Nanobody variants against the lamin-B2 LTD domain

Target, the LTD domain of human lamin-B2: FHLAQQASASGSVSIEEIDLEGKFVQLKNNSDKDQSLGNWRIKRQVLEGEEIAYKFTPKYILRAGQMVTVWAAGAGVAHSPPSTLVWKGQSSWGTGESFRTVLVNADGEEVAMRTVKK

Starting nanobody (VHH): QVQLVESGGGLVQAGGSLRLSCAASRYILGPANTAWFRRAPGKEREFVAAITAYRGKTYYADSVKGRFTISRDHAKNTVSLQMNSLRPEDTAVYYCAINQRVRFSSRAEDYDYWGQGTRVTVSA

Predicted starting complex, target first:
């Protein structure tokens, strides 16, 4: 069993962890300053699948040094802002042999990514 | 900033019990992977026990299995380590640590926030 992952971030927020069973995506604010994620999106595409996107609410703030985990509804995790968010109506982030996950700011710019190949 | 405060350390005779407690600041809301590590004089920190952020699954070092129990009180946002049948070899400073990632780890370098520690001394 071997995983290959590549990740990058152009700003303070990175995609820190993704679940291979499609249960969650986790972001980290790597800076000492709070970062508004209002209207930012996490986009996910599993190979040969449709792209899906989770949108943060307009006033969401990821505090300095903190993480947020966005769970698919099928994971059985209770919604508990600010650290634990549940994407209602989306049962899974998807599963497959390869994943591309991208963080997109409110202006539509890709500011972080993580790819996984099994 | 996240702050962790350990309490409950002290001096106890071999065979005795202690209960350690770890309180976290409100900046980590919801479950986080919380672990106890310990450092005996002249030794490196070693993993003792952990309780996971999701589902509350518990893990123990072999040296403490059956004697120590880790638990979480969600209402009080605390994690406790019940230590029974204590031995002189359990003498150490015990540290509470938090790893915000979802996956369990027994490696100290994976933990982002640490308390100052509470001393446990077990006399023969």
């Amino acid at each position: 069993f071997h995983l290959a992952q590549q990740a990058s971030a152009s700003g303070s927020v990175s995609i820190e962890e993704i679940d291979l069973e499609g249960k969650f995506v986790q972001l980290k604010n790597n800076s000492d300053k709070d970062q508004s994620l209002g209207n930012w999106r996490i986009k996910r595409q599993v190979l040969e699948g449709e792209e899906i996107a989770y949108k943060f609410t307009p006033k969401y703030i990821l505090r300095a040094g903190q993480m947020v985990t966005v769970w698919a509804a099928g994971a059985g995790v209770a919604h508990s802002p600010p650290s634990t968010l549940v994407w209602k109506g989306q049962s899974s982030w998807g599963t497959g042999e390869s994943f591309r996950t991208v963080l997109v700011n409110a202006d539509g710019e890709e500011v972080a990514m993580r790819t996984v190949k099994k | 900033q996240v702050q962790l405060v350990e309490s409950g350390g002290g001096l106890v005779q071999a065979g005795g019990s202690l209960r350690l407690s770890c309180a976290a600041s409100r900046y980590i809301l919801g479950p986080a992977n919380t672990a106890w590590f310990r450092r005996a004089p002249g030794k490196e920190r070693e993993f003792v026990a952990a309780i996971t952020a999701y589902r509350g699954k518990t893990y123990y070092a072999d040296s403490v299995k059956g004697r120590f129990t880790i638990s979480r009180d969600h209402a009080k946002n605390t994690v406790s380590l019940q230590m029974n049948s204590l031995r002189p070899e359990d003498t150490a400073v015990y540290y509470c640590a938090i790893n915000q990632r979802v996956r369990f780890s027994s490696r100290a370098e994976d933990y982002d926030y640490w308390g100052q520690g509470t001393r446990v001394t077990v006399s023969a």

The site lay mostly on the target's strands. It combined acidic E16 and E17, polar Q26 and the hydrophobic side chains of F24, M67 and W71, with residues 80 to 84 alongside. The nanobody met it with CDR3, supported by CDR1 and CDR2. All structures and binding effects here were computed, and none was measured.

Residues are numbered sequentially along each chain, not by an antibody scheme. Each trial mutated the reference, meaning the best nanobody so far, and was compared with it.

1. V102→I enlarged a CDR3 valine that rested against target F24 and W71 and hydrogen-bonded to target E17 through its backbone. Computed binding went down sharply, and the complex could not be modelled reliably. The extra methyl group, on a stiff β-branched side chain, may have fitted poorly against the aromatic rings.

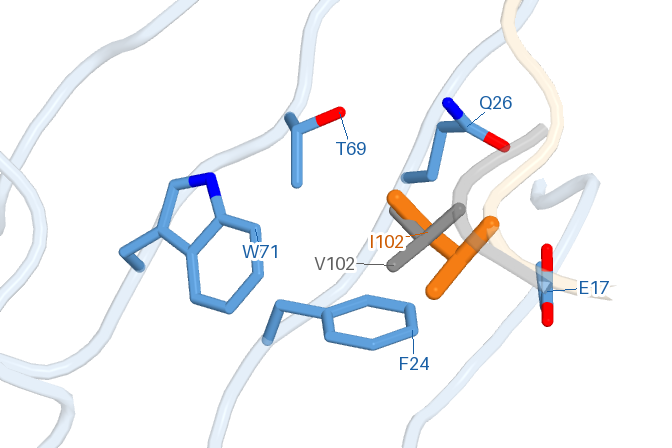
V102→I near target E17, F24 and W71, with the old side chain gray, the new one orange and target residues blue. These views use one predicted model apiece and draw its polar contacts as dashes; the text counts only contacts that most of the models share.

2. Y54→L and V102→H changed two neighbors of target W71: Y54 in CDR2 also touched target V77, and V102 also touched target F24. The pair was predicted to be very harmful, leaving the nanobody's placement uncertain. Either losing the tyrosine ring or bringing polar histidine to a hydrophobic surface could have been responsible.

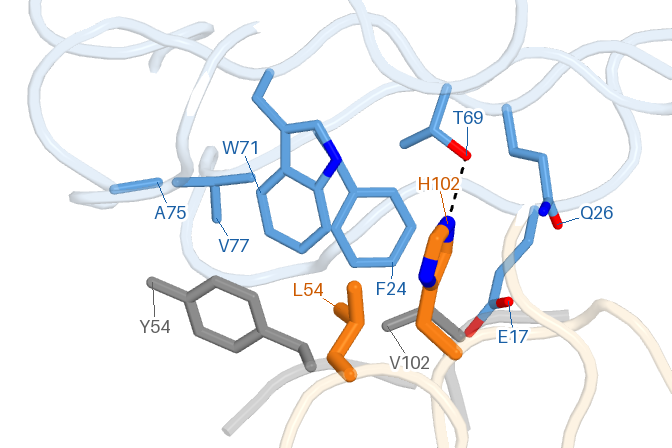
Y54→L and V102→H with target F24, W71 and V77.

3. L29→T replaced a CDR1 leucine that lay against target P82 and made a backbone hydrogen bond to target S83. It was expected to reduce affinity greatly. No dependable binding mode emerged, but threonine was probably too short and polar to cover the proline as leucine had.

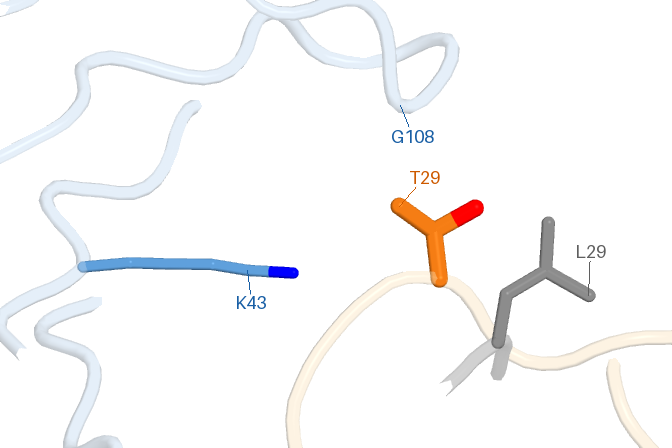
L29→T near target K43 and G108, with the old binder overlaid on the new pose.

4. N99→Y put an aromatic ring at a CDR3 position that had no lasting contact with the target. Computed binding went down, and the pose became uncertain. The contacts offered no explanation, although the ring might have crowded the base of the loop.

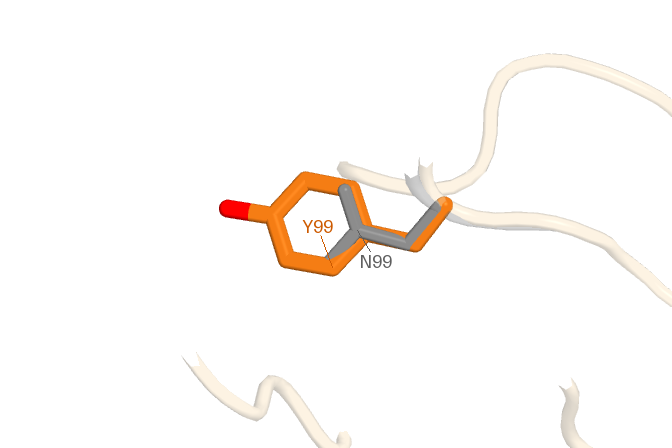
N99→Y, with no target residue close enough to draw.

5. Q100→W was combined with V102→H at the target's aromatic patch. Q100 had hydrogen-bonded to the backbone of target G65 and M67, leaned on M67, and bonded to target Q26 through its own backbone. The combination was predicted to be very harmful and gave no reliable complex. Tryptophan could not reproduce the amide's bonding pattern, a plausible cost that was not separable from that of histidine.

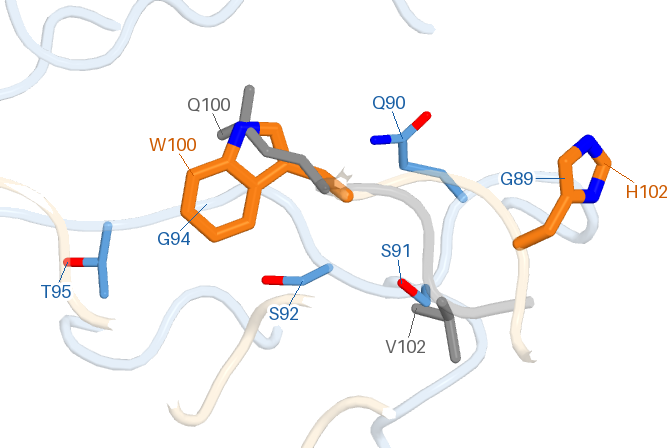
Q100→W and V102→H near target Q90, S91 and S92, with the old binder overlaid on the new pose.

6. I28→E added charge to a CDR1 position that grazed target Q66, while V102→G removed the side chain facing target F24 and W71. Computed binding went down steeply, with no well-defined pose. Glycine probably left the rings uncovered and loosened CDR3, though the glutamate may also have contributed.

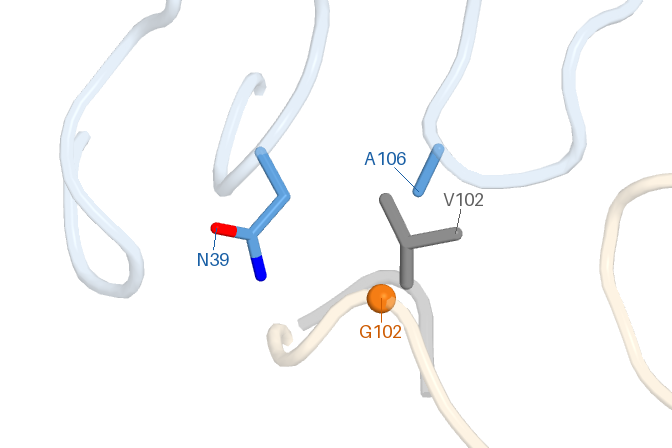
V102→G near target N39 and A106, with the old binder overlaid on the new pose.

7. L29→V shortened the residue lying on target P82 while keeping it hydrophobic. It was expected to reduce affinity greatly, and the new contacts could not be assigned with confidence. Together with trial 3, this suggested that leucine's reach or lack of β-branching mattered beyond hydrophobicity alone.

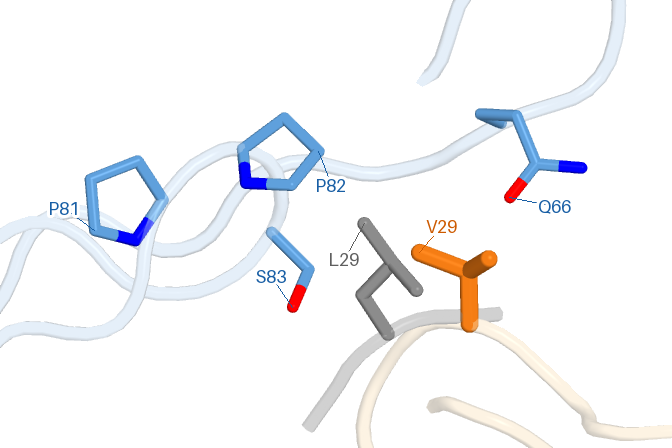
L29→V with target P81, P82 and S83.

8. R103→H replaced a CDR3 arginine that lay along target E17, forming a salt bridge and a backbone hydrogen bond with it. The mutation was predicted to be harmful, and the binding geometry was unresolved. Histidine, shorter and mostly uncharged, presumably could not sustain the salt bridge.

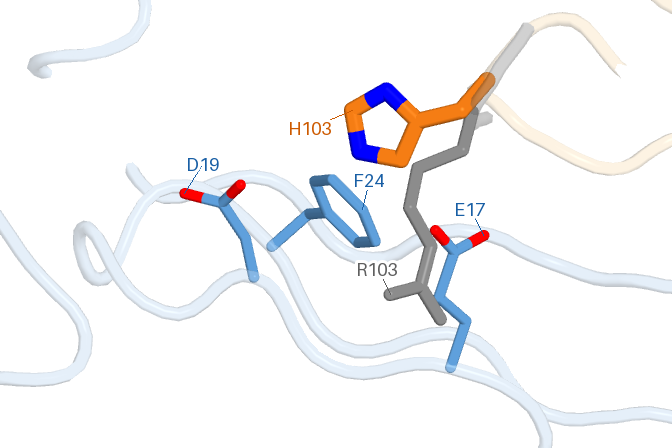
R103→H with target E17, D19 and F24.

9. V102→I, facing target F24 and W71, was paired with F104→Y at a CDR3 position without persistent target contact. Computed binding went down sharply, and no trustworthy pose resulted. Isoleucine alone had done likewise, so the added hydroxyl apparently offered no rescue.

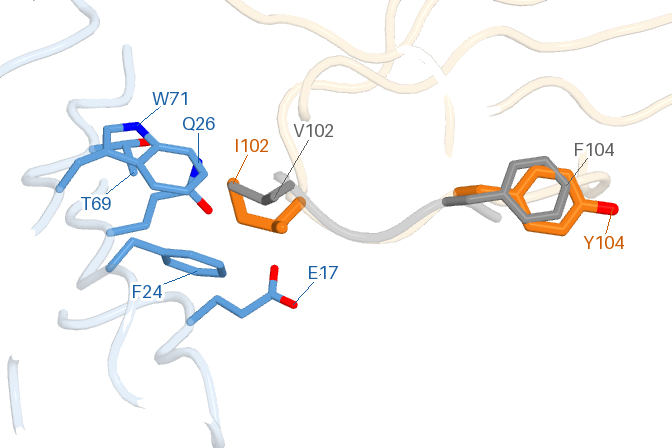
V102→I and F104→Y with target E17, F24 and W71.

10. I28→P altered the residue brushing target Q66, and R103→T replaced the salt-bridge partner of target E17. Together they were predicted to be very harmful, with no clear docking arrangement. Proline may have distorted CDR1, and threonine lacked arginine's reach and charge, but neither was tested alone.

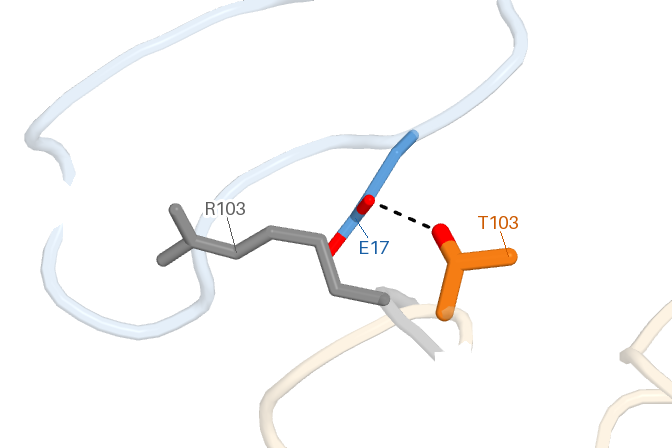
R103→T near target E17, with the old binder overlaid on the new pose.

11. P31→S changed a CDR1 proline that only just reached target T84, and R103→H changed the arginine paired with target E17. Computed binding went up greatly, and this variant replaced the starting design as the reference. S31 hydrogen-bonded to T84, while H103 lay against E17 and hydrogen-bonded to it. Binder V102 lost its backbone bond to E17. Since R103→H alone had ranked worse, serine appeared to supply the gain, at least alongside histidine, perhaps through its new bond and a freer backbone.

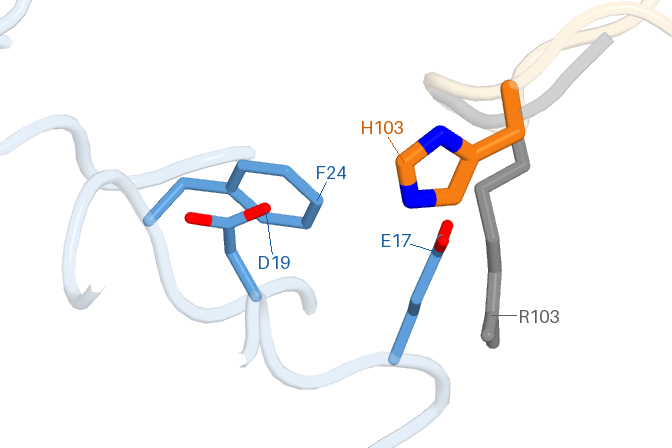
R103→H beside target E17, D19 and F24.

12. Q100→D shortened and charged the residue contacting target Q26, G65, Q66 and M67, while V102→Q placed an amide at the position facing target F24 and W71. The pair was expected to reduce affinity greatly and yielded no convincing complex. Aspartate's side chain could not donate hydrogen bonds as glutamine's had, and a polar residue at 102 probably suited the rings poorly. Their shares of the loss were unknown.

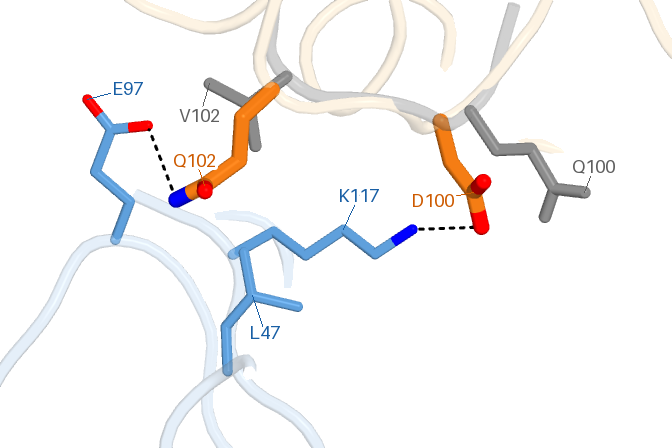
Q100→D and V102→Q near target L47, E97 and K117, with the old binder overlaid on the new pose.

13. H103→G removed the ring that touched and hydrogen-bonded to target E17. This was predicted to be very harmful, and the nanobody could not be placed reliably. Lost contact and a more flexible CDR3 were both plausible causes.

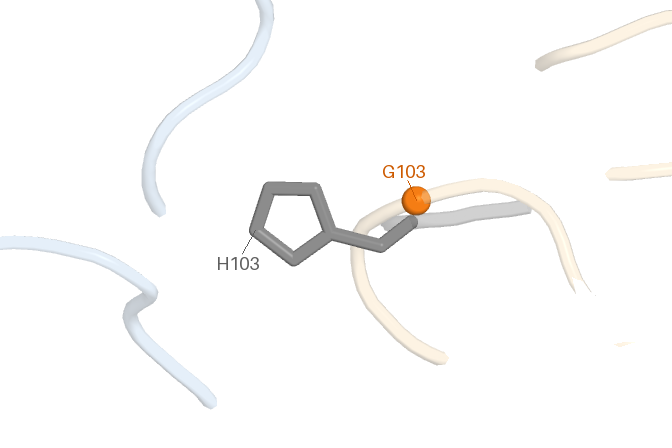
H103→G, with the old binder overlaid on the new pose and no target residue close enough to draw.

14. N99→R introduced a positive charge where asparagine had made no stable target contact. It was predicted to be helpful and was carried into the reference. R99 made no stable contact either, but binder R101 now lay against target E17, and V102 regained its backbone bond to that glutamate. The effect seemed indirect, perhaps arising from loop shape or longer-range attraction to the acidic patch, which tyrosine in trial 4 could not offer.

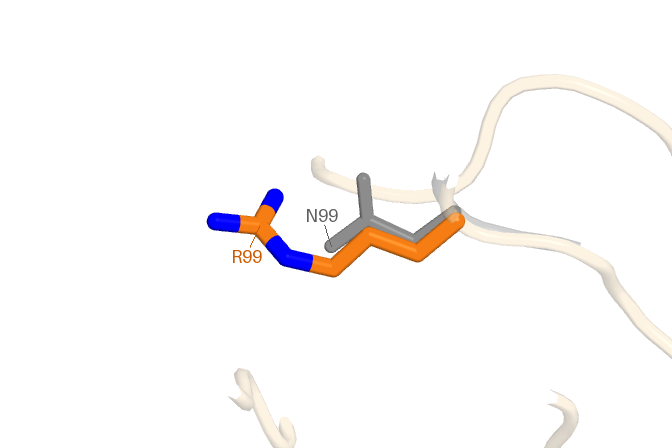
N99→R, with no target residue within drawing range.

15. Y27→Q replaced a CDR1 tyrosine in glancing contact with target Q66 and S83. Computed binding went down sharply. Q27 had no consistent target contact, binder S31 lost its bond to target T84, and binder Q100 lost its bond to target G65 and its packing against Q66. Binder Y54 and H103 gained hydrogen bonds to the target's A75 backbone and D19, respectively, but binder R101 approached the like-charged target R114. The tyrosine may have braced the loops in their binding arrangement.

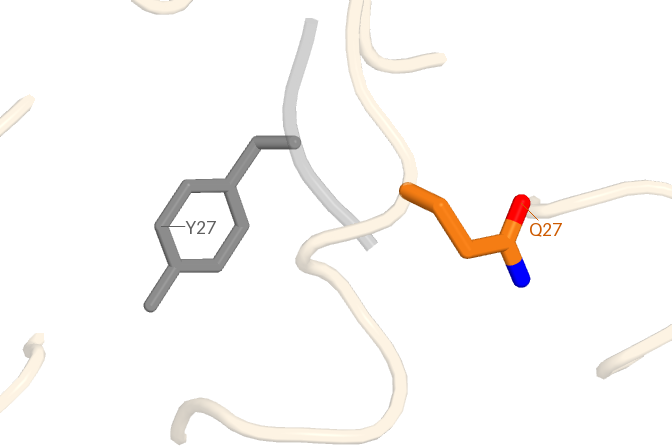
Y27→Q, with the old binder overlaid on the new pose and no target residue near enough to show.

16. I28→T changed a residue skimming target S80, P81 and P82, while H103→R restored arginine where histidine had bonded to target E17. The pair was predicted to be harmless but no better, so the reference stayed. T28 brushed only S80, and R103 made a backbone hydrogen bond to E17 without a salt bridge. The missing bridge might explain the lack of gain, although the two mutations could also have offset each other.

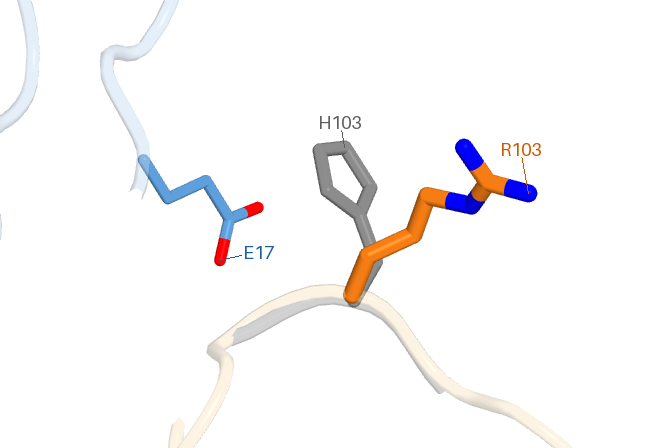
H103→R with target E17.

17. V102→M lengthened the side chain resting on target F24 and W71. It was expected to enhance affinity slightly and joined the reference. M102 kept both aromatic contacts and the backbone bond to target E17. Binder S31 gained packing against target S83, and H103 gained a backbone bond to E17. Flexible, unbranched methionine probably adapted to the rings more easily than isoleucine, though the two were tried in different backgrounds.

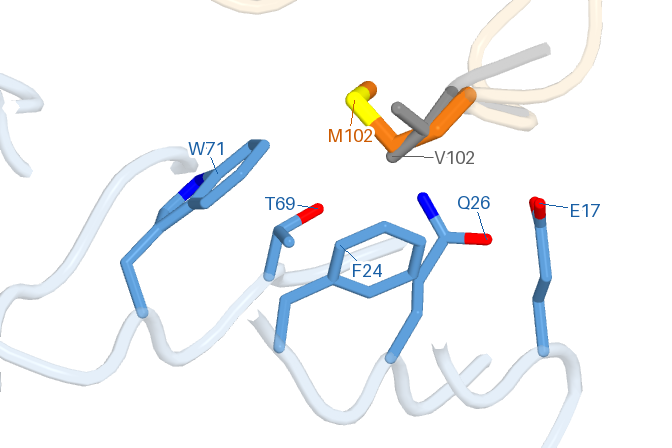
V102→M with target E17, F24 and W71.

18. S31→N enlarged the residue contacting target S83 and T84, and Q100→I replaced the amide bonded to the backbone of target G65 and M67. Computed binding went down steeply, with no credible pose. Isoleucine could make no side-chain hydrogen bonds and asparagine may have fitted poorly beside T84, so either could have caused the loss.

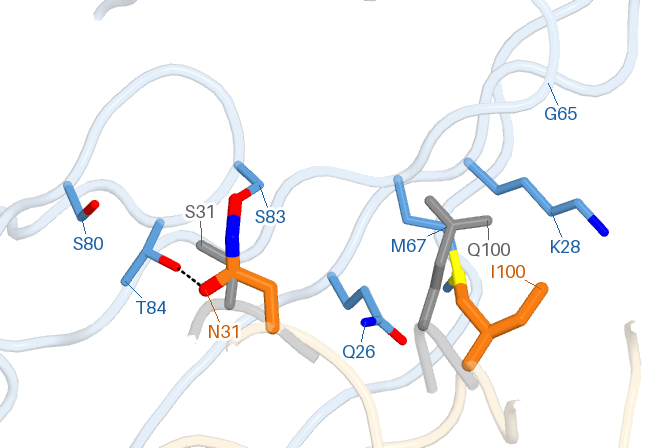
S31→N and Q100→I with target Q26, G65, M67, S83 and T84.

The best design overall came from trial 17: QVQLVESGGGLVQAGGSLRLSCAASRYILGSANTAWFRRAPGKEREFVAAITAYRGKTYYADSVKGRFTISRDHAKNTVSLQMNSLRPEDTAVYYCAIRQRMHFSSRAEDYDYWGQGTRVTVSA

It carried P31→S, N99→R, V102→M and R103→H. Its predicted binding was far better than the starting design's, and its interface was modelled with confidence.

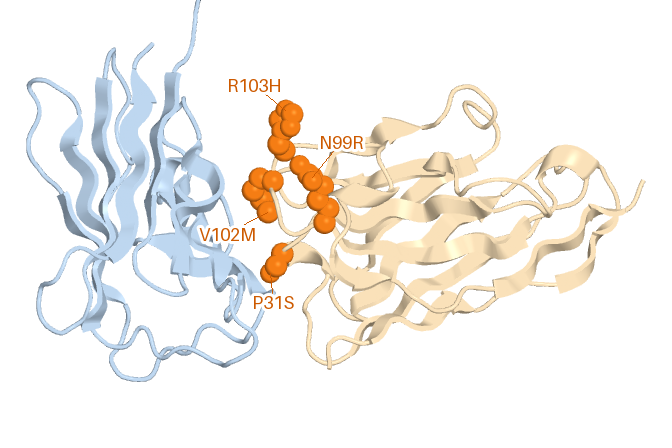
The final complex, with the target pale blue, the binder pale orange and side chains that differ from the start as orange spheres.

The predictions favored an interface carried by binder positions 100 to 103. Glutamine at 100 bonded to the target backbone at G65 and M67, and arginine at 101, never varied, formed salt bridges with target E16 and E17. Position 102 suited a hydrophobic side chain against target F24 and W71, with methionine slightly ahead of valine. Histidine at 103 served beside target E17 once serine occupied 31, and arginine was tolerated there together with I28→T. Around this core, the preferred design had that small serine bonding to target T84, tyrosine at 54 against target K23, W71 and V77, and arginine at 99 as indirect support.

The predictions argued against isoleucine at 102, glycine at 103, tyrosine at 99, short β-branched residues at 29 and glutamine in place of Y27. Replacing Q100, or putting glycine or a polar residue at 102, also appeared best avoided, although that evidence came only from paired mutations.